User: The target is a bacterial glyoxalase.

Target sequence: MTSDQAALRGKATELFAGVPVRDLDVSLPWYEKLLGASPAFYPNESEAVWALADHRWLYLIVDPARAGGTIQTIICDDLEVLIADIEARGLSFQREERPAEGVRKVMYDDPDGNEIGLGRVPAA

Starting antibody Fv: VH: EVQLVESGGGLVQPGRSLRLSCAASGFTFSDHFMHWARQVPGKGLEWVSGISGSSGRKEYADSVKGRFAMSRDNAKNSLYLEMNSLRTEDTALYYCAKLELPSLYNFVPSDIVWGQGTTVTVSS VL: DIQMTQSPSSLSASVGDRVTITCRASQSISRLLSWYQQKPGKAPKLLINSATTLQSGVPPWFSGSGSGTDFTLTISSLQPEDFATYYCQQYFSNSRTFGQGTKVEIK

Predicted starting complex, target first:
Amino acid sequence: MTSDQAALRGKATELFAGVPVRDLDVSLPWYEKLLGASPAFYPNESEAVWALADHRWLYLIVDPARAGGTIQTIICDDLEVLIADIEARGLSFQREERPAEGVRKVMYDDPDGNEIGLGRVPAA
Amino acid sequence: EVQLVESGGGLVQPGRSLRLSCAASGFTFSDHFMHWARQVPGKGLEWVSGISGSSGRKEYADSVKGRFAMSRDNAKNSLYLEMNSLRTEDTALYYCAKLELPSLYNFVPSDIVWGQGTTVTVSS
Amino acid sequence: DIQMTQSPSSLSASVGDRVTITCRASQSISRLLSWYQQKPGKAPKLLINSATTLQSGVPPWFSGSGSGTDFTLTISSLQPEDFATYYCQQYFSNSRTFGQGTKVEIK
């Protein structure tokens, strides 16, 4: 696909995936266990930001009206290693799907009911 | 009008302690991260520390970690810096600051306010 | 802490000159960099946020560029009121380190 046929004409340079929560003091320890790191930075009192990779960011935002309404799916290398690391930090996934050979997704529910999925797809 | 007014600076001997205060007005103090920065004579600005609205998150520059303790009293709209084991290199003009970044959620622009500063001199 | 290195430490220029100041981070900080102006006896004033975004009330002859580790503040036509010291500051991490500053003197 050429850049002029891509979504946004290929002009997107960063993605910040927002996850609404009720209370950062409750959510931050949970996300630190899930992600294995403290936030990179806090833009203000209501927001916390992690770098998942170059140009791929996840952020929490205090927004009680929207809290719990988000689904995120993150495709990962070495998914099974990550799941084991997360379990060692004290979290277990609630749901799992294996819809095809080499395809796996596990789902974690955050304190507000937002769903954070970690997935693996077969190498190309 | 947002205002920050520092006090508590003075002349102190190496190894001694000093407490700085900052009185805030014109905004909801408890909703914002607050910071200390300093300007060393003949050198530039140095960020010193930051504290969240709830005091649940505190960060310090490597140069002061273990010696300085930041705190706040939201009922009094006041920010504090307790400086212990002072060294001659801590001699500086100390600023209280509100250093908010653009919101990722609603793109509210940066909100930067500095106080006038209070001078700390550490000398035999 | 992330180290921020500014260049040059000082410069002299004439009114109307194009002035460039660079800032290099010890690791990638994406675009999470601010530029401040400080005049003698005054608190620092934010000029640019997010590497390129000019703050309200800042003259249009200021601009910023860069991403990753290398950043530039440009004053396209230096004015007499632009005599000041300029600082970059990273905010990629919560330990928001400054560069050492660049003093701009007008001939």

Expert: The structures and binding outcomes discussed here are computed predictions, not measurements.

User: Numbering each chain sequentially, with HC for heavy and LC for light, what does HC R57→H/LC S30→R do?

Expert: HC R57 forms a salt bridge with target D25 and rests against L28 and Y42, while LC S30 touches target W57. Computed binding goes down sharply, and the mutant has no reliable placement on the target. Losing the salt bridge or crowding W57 could be responsible, but the two effects cannot be separated.

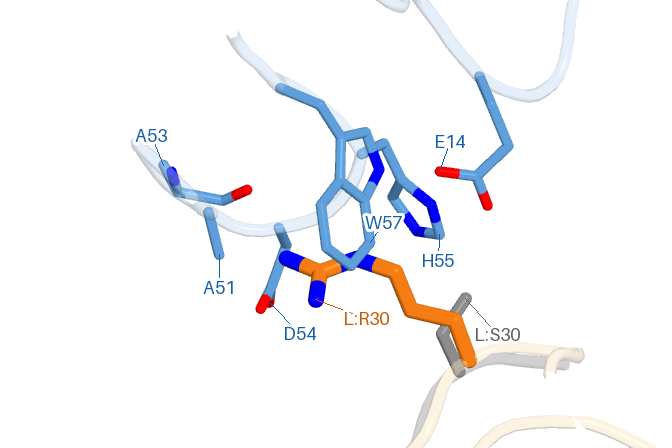
LC S30→R is overlaid on the earlier pose near target E14, D54 and W57, with the old side chain gray, the new one orange and target residues blue. Throughout, dashed lines are the polar contacts of just the one model drawn; the description keeps to bonds found in a majority of the models.

User: What about LC S30→K alone?

Expert: This replaces the small serine beside target W57 with a long, positive side chain. The mutant is predicted to bind much more weakly, and its contacts are uncertain. Both mutants with a long cation here fare poorly, which suggests that the position suits something small.

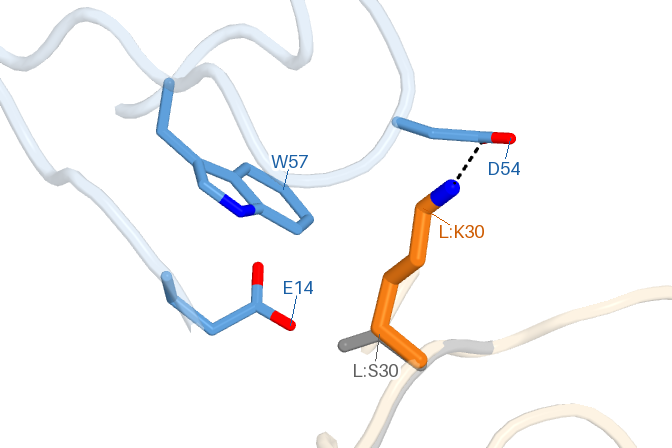
LC S30→K is shown with target E14, D54 and W57.

User: How does HC P102→S fare?

Expert: HC P102, in CDR-H3, only grazes target P43. The mutation is predicted to weaken binding. Serine brushes target P43, N44 and E47, and hydrogen bonds appear elsewhere, but HC L104 loses its packing against target F16 and P43, and HC R57 leaves target L28. Proline restricts the backbone, so it probably helps by shaping the loop.

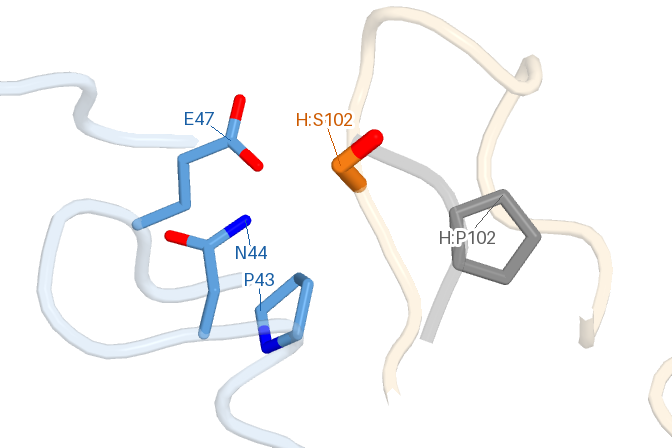
HC P102→S appears beside target P43, N44 and E47.

User: And HC F33→G/R57→W?

Expert: HC F33 lies against target Y42, N44 and E45, and HC R57 touches target D25, L28 and Y42. The pair is predicted to be very harmful, and no dependable complex emerges. Glycine removes an aromatic surface and tryptophan removes a positive charge, so either could undermine the contacts around Y42.

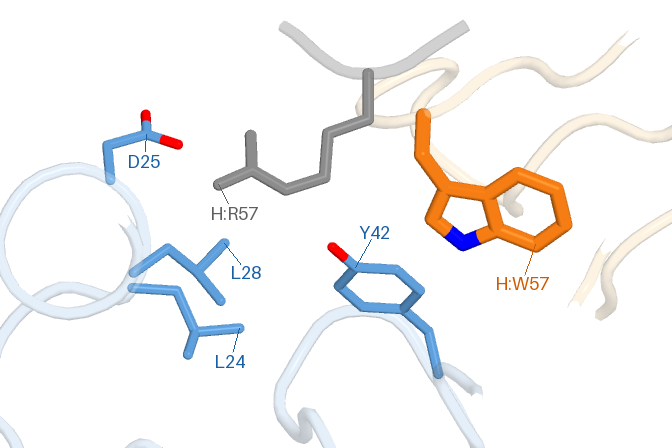
HC R57→W is shown among target L24, D25, L28 and Y42.

User: What happens with HC L104→W?

Expert: HC L104 nestles among target F16, P43, V49 and Y59, and its backbone hydrogen-bonds to target E47. Computed binding goes down. The mutant's position is uncertain, but tryptophan may simply be too bulky for this hydrophobic patch.

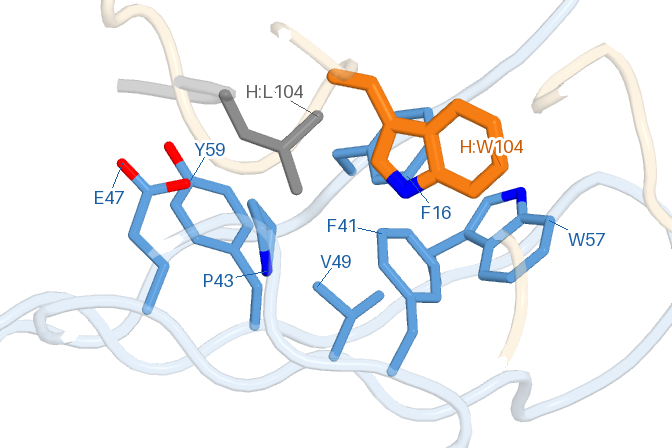
HC L104→W is overlaid on the earlier pose near target F16, P43, V49 and Y59.

User: What if it is combined, as HC L101→M/L104→W?

Expert: Alongside the leucine in that patch, this changes HC L101, which touches target P43 and shares a backbone hydrogen bond with it. The combination is predicted to diminish binding greatly, leaving no trustworthy contacts to inspect. Methionine does not rescue the tryptophan and may add a cost through its greater flexibility.

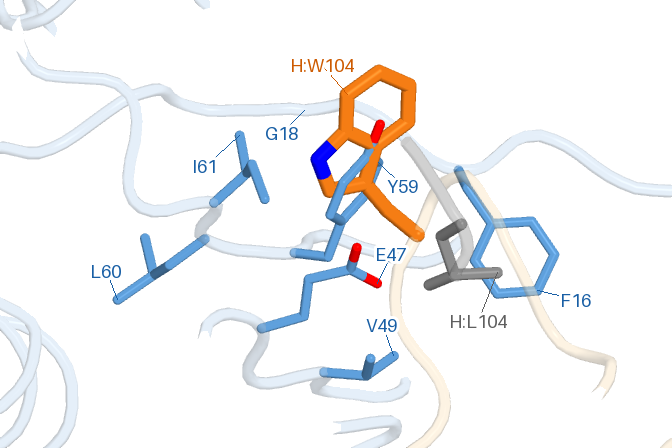
HC L104→W from the double mutant is overlaid on the earlier pose near target F16, V49, Y59 and I61.

User: What does HC S52→G/L104→Y give?

Expert: HC S52 has only glancing contact with target E45, whereas HC L104 occupies the hydrophobic patch. This mutant is predicted to bind far more weakly and cannot be placed with confidence. A poor fit for large rings at HC 104 would agree with the tryptophan results, though glycine could also loosen CDR-H2.

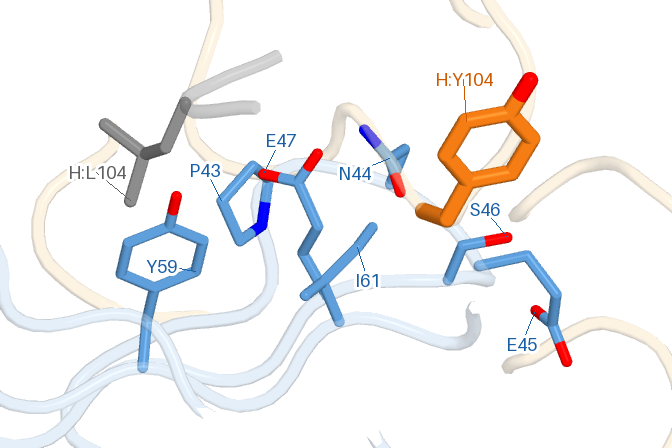
HC L104→Y is overlaid on the earlier pose near target P43, E47, Y59 and I61.

User: How about HC E100→Y?

Expert: HC E100 sits at the fringe of target P43, N44 and E45. Computed binding goes down steeply, with no reliable bound arrangement. Such light contacts do not explain the loss, although the glutamate might support the conformation of CDR-H3. The starting Fv remains the working design.

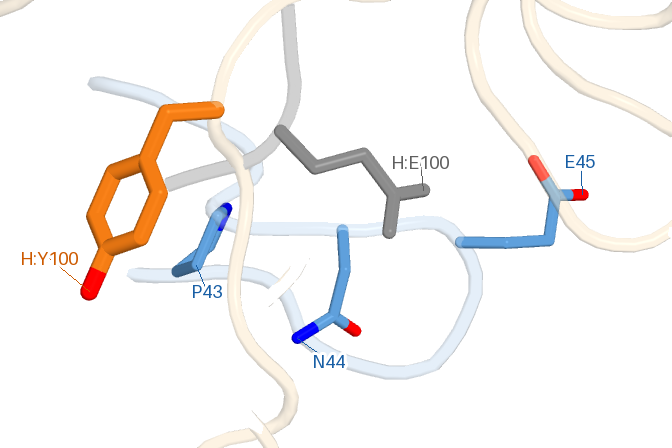
HC E100→Y is overlaid on the earlier pose beside target P43, N44 and E45.

User: What does LC F92→R do?

Expert: LC F92, in CDR-L3, leans against target W57. The mutation is predicted to strengthen binding and enters the working design. Arginine keeps the W57 contact. A positive guanidinium group can interact favorably with a tryptophan ring, which may explain the gain, although the contacts alone do not establish this.

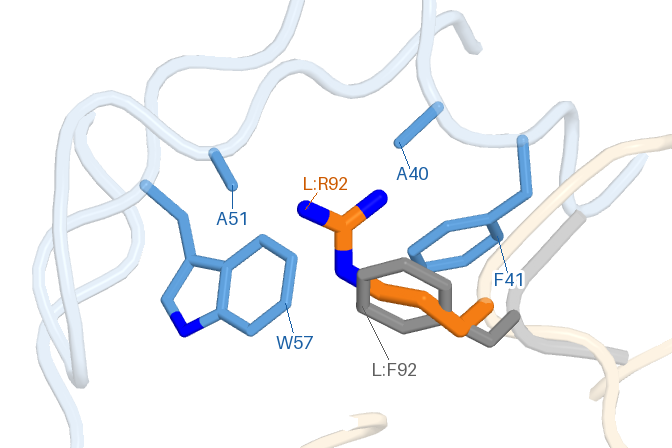
LC F92→R is shown with target A40, F41, A51 and W57.

User: On that background, what about HC F33→W/S52→K?

Expert: HC F33 contacts target Y42, N44 and E45, with a backbone hydrogen bond to E45, a residue HC S52 hardly reaches. Computed binding goes up substantially, and both mutations are carried forward.

HC W33 keeps the Y42 and N44 packing and the backbone bond. HC K52 forms salt bridges with target D25 and E45, bonds to the E45 backbone and lies against L24. HC S54 and S55 gain hydrogen bonds to target E45 and D25, respectively, while HC Y105 and LC N94 give up some contacts. Lysine reaching between acidic side chains is a plausible reason for the gain, but this mutant alone cannot assign the credit.

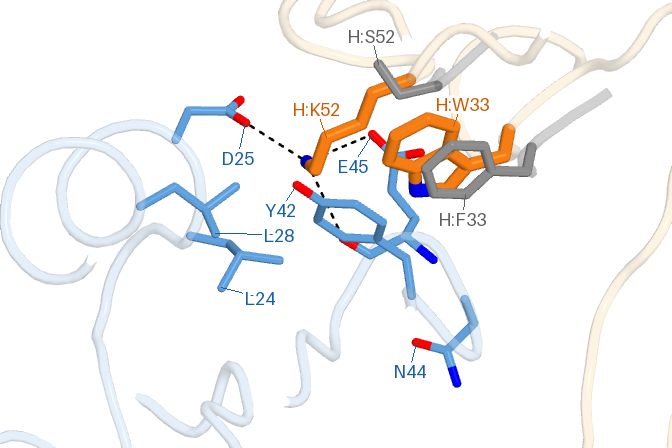
HC F33→W/S52→K is shown with target L24, D25, Y42, N44 and E45.

User: And HC L104→I?

Expert: In the working design, HC L104 touches target F16, V49 and Y59 and bonds to E47 through its backbone. Isoleucine is predicted to boost binding, so it is kept. It preserves those contacts and adds target F41 and P43, though HC Y105 loses a hydrogen bond to target D63. Branching closer to the backbone probably fits the patch better without the bulk of a ring.

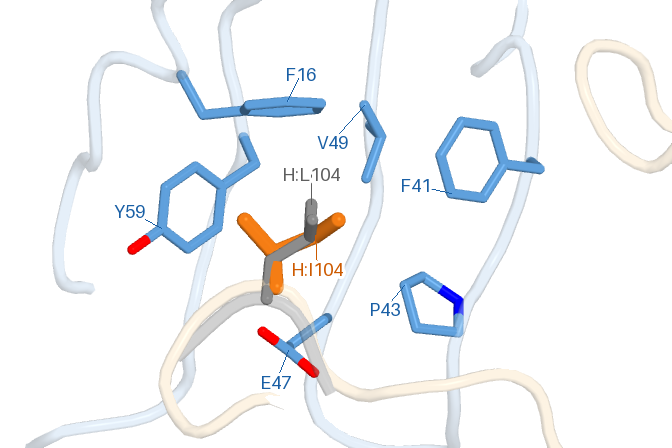
HC L104→I sits among target F16, F41, P43, E47, V49 and Y59.

User: What comes of HC R57→K?

Expert: HC R57 now pairs with target E32 and lies along L28 and Y42. Computed binding is essentially unchanged, and the working design keeps arginine. Lysine retains the salt bridge but loses the packing, which suggests that charge matters more than shape here.

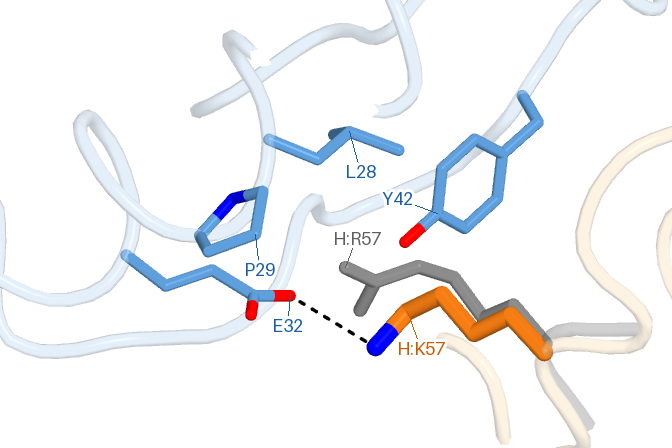
HC R57→K is shown with target L28, P29, E32 and Y42.

User: How does LC L32→R/Y91→L turn out?

Expert: LC L32 rests on target F41 and W57, and LC Y91 just brushes F41. Together the mutations are predicted to weaken binding severely. Arginine still touches both rings, leucine grazes target A40 and F41, and HC K52 loses contact with target L24. These modest shifts do not explain so large a drop. Partly burying a charge or losing the tyrosine's support within the antibody might contribute.

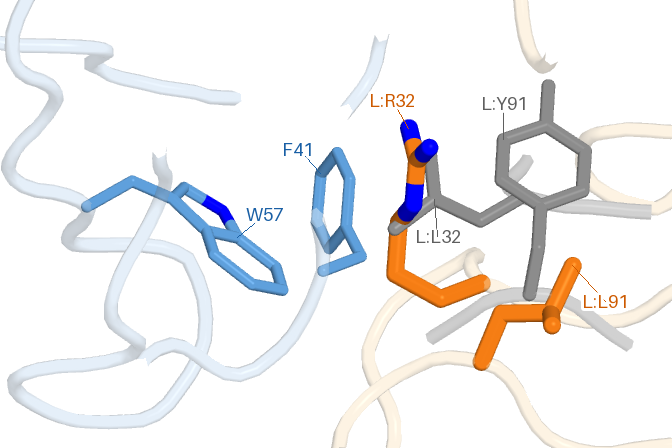
LC L32→R/Y91→L appears beside target F41 and W57.

User: What about HC I104→N/LC N94→S?

Expert: HC I104 fills the hydrophobic patch, while LC N94 hydrogen-bonds to the backbone of target P39 and A40. The mutant is predicted to bind much more weakly. HC N104 makes no stable contact, and LC S94 keeps only the A40 bond. HC Y105 also lets go of target E47 and I61, and HC K52 of target L24. A polar amide probably suits the greasy patch poorly, though the LC mutation may share the blame.

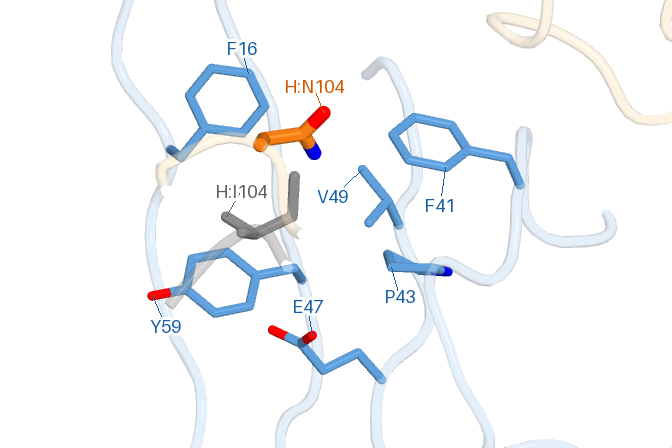
HC I104→N is shown with target F16, F41, P43, E47, V49 and Y59.

User: What is the effect of HC P102→W?

Expert: The proline has only marginal contact with target P43. Replacing it is predicted to be very harmful. Tryptophan merely skims target N44 and E47, and HC K52 comes off target L24. Since both a small and a large replacement lower computed binding, proline's backbone constraint is probably what counts.

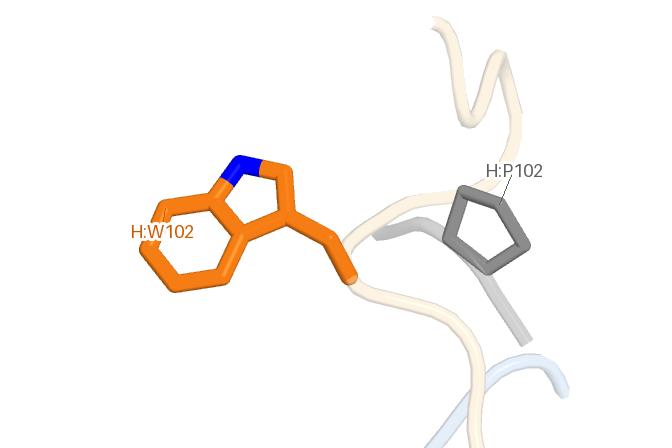
HC P102→W is shown with no target residue close enough to be drawn.

User: And the reversion HC W33→F?

Expert: HC W33 lies against target Y42 and E45, with a backbone bond to E45. The reversion is predicted to be harmless, with binding about level, and the working design keeps tryptophan. Phenylalanine holds the Y42 contact and the backbone bond. HC K52 loses its packing against target L24 and E45 and its bond to the E45 backbone, but gains Y42 and keeps its salt bridges. This suggests that HC S52→K supplies most of the pair's earlier predicted gain.

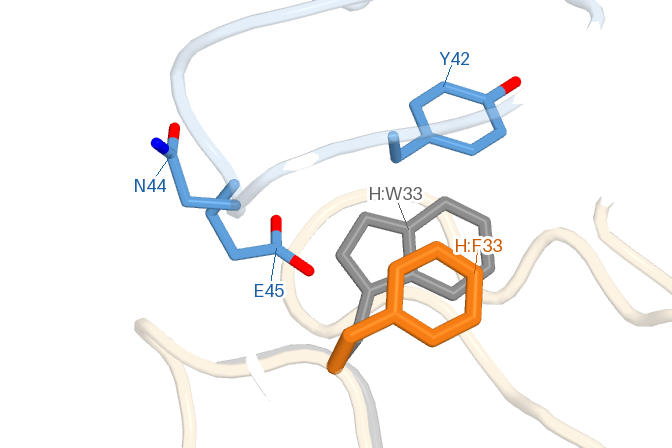
HC W33→F is shown with target Y42, N44 and E45.

User: Which design is best overall?

Expert: It is the working design carrying HC F33→W/S52→K/L104→I and LC F92→R. It is predicted to bind far more tightly than the starting Fv, and its interface is modelled with confidence.

Final sequence: VH: EVQLVESGGGLVQPGRSLRLSCAASGFTFSDHWMHWARQVPGKGLEWVSGIKGSSGRKEYADSVKGRFAMSRDNAKNSLYLEMNSLRTEDTALYYCAKLELPSIYNFVPSDIVWGQGTTVTVSS VL: DIQMTQSPSSLSASVGDRVTITCRASQSISRLLSWYQQKPGKAPKLLINSATTLQSGVPPWFSGSGSGTDFTLTISSLQPEDFATYYCQQYRSNSRTFGQGTKVEIK

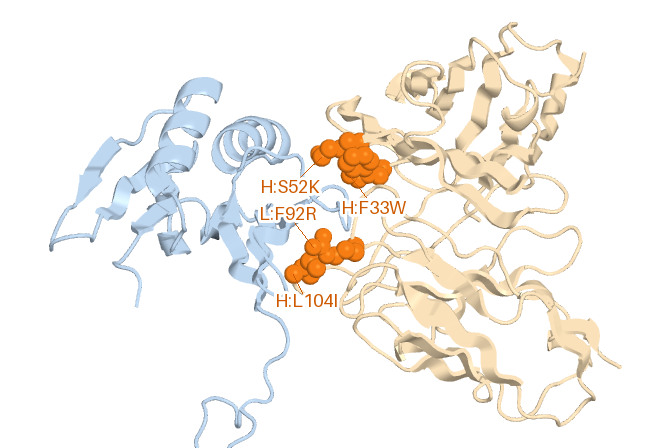
The whole final complex shows the target in pale blue and the binder in pale orange, with side chains that differ from the start as orange spheres.

User: What does this target want from a binder?

Expert: The predictions favor positive side chains facing the target's acidic residues: lysine at HC 52 between target D25 and E45, and arginine or lysine at HC 57 opposite target E32. At HC 33, phenylalanine and tryptophan serve about equally against target Y42.

The patch formed by target F16, F41, P43, V49 and Y59 favors a branched aliphatic residue at HC 104, with isoleucine ahead of leucine. Around it, HC L101 bonds to the backbone of target P43, HC S103 through Y105 bond to target E47, and HC P102 probably holds the loop in shape. Target W57 is best served by arginine at LC 92, alongside the retained LC L32.

The predictions argue against large rings at HC 104, replacing HC P102, tyrosine at HC 100 and lysine at LC 30, so added positive charge helps only in particular places. A polar residue at HC 104, glycine at HC 33 and arginine at LC 30 or LC 32 also look unfavorable, although that evidence comes only from double mutants.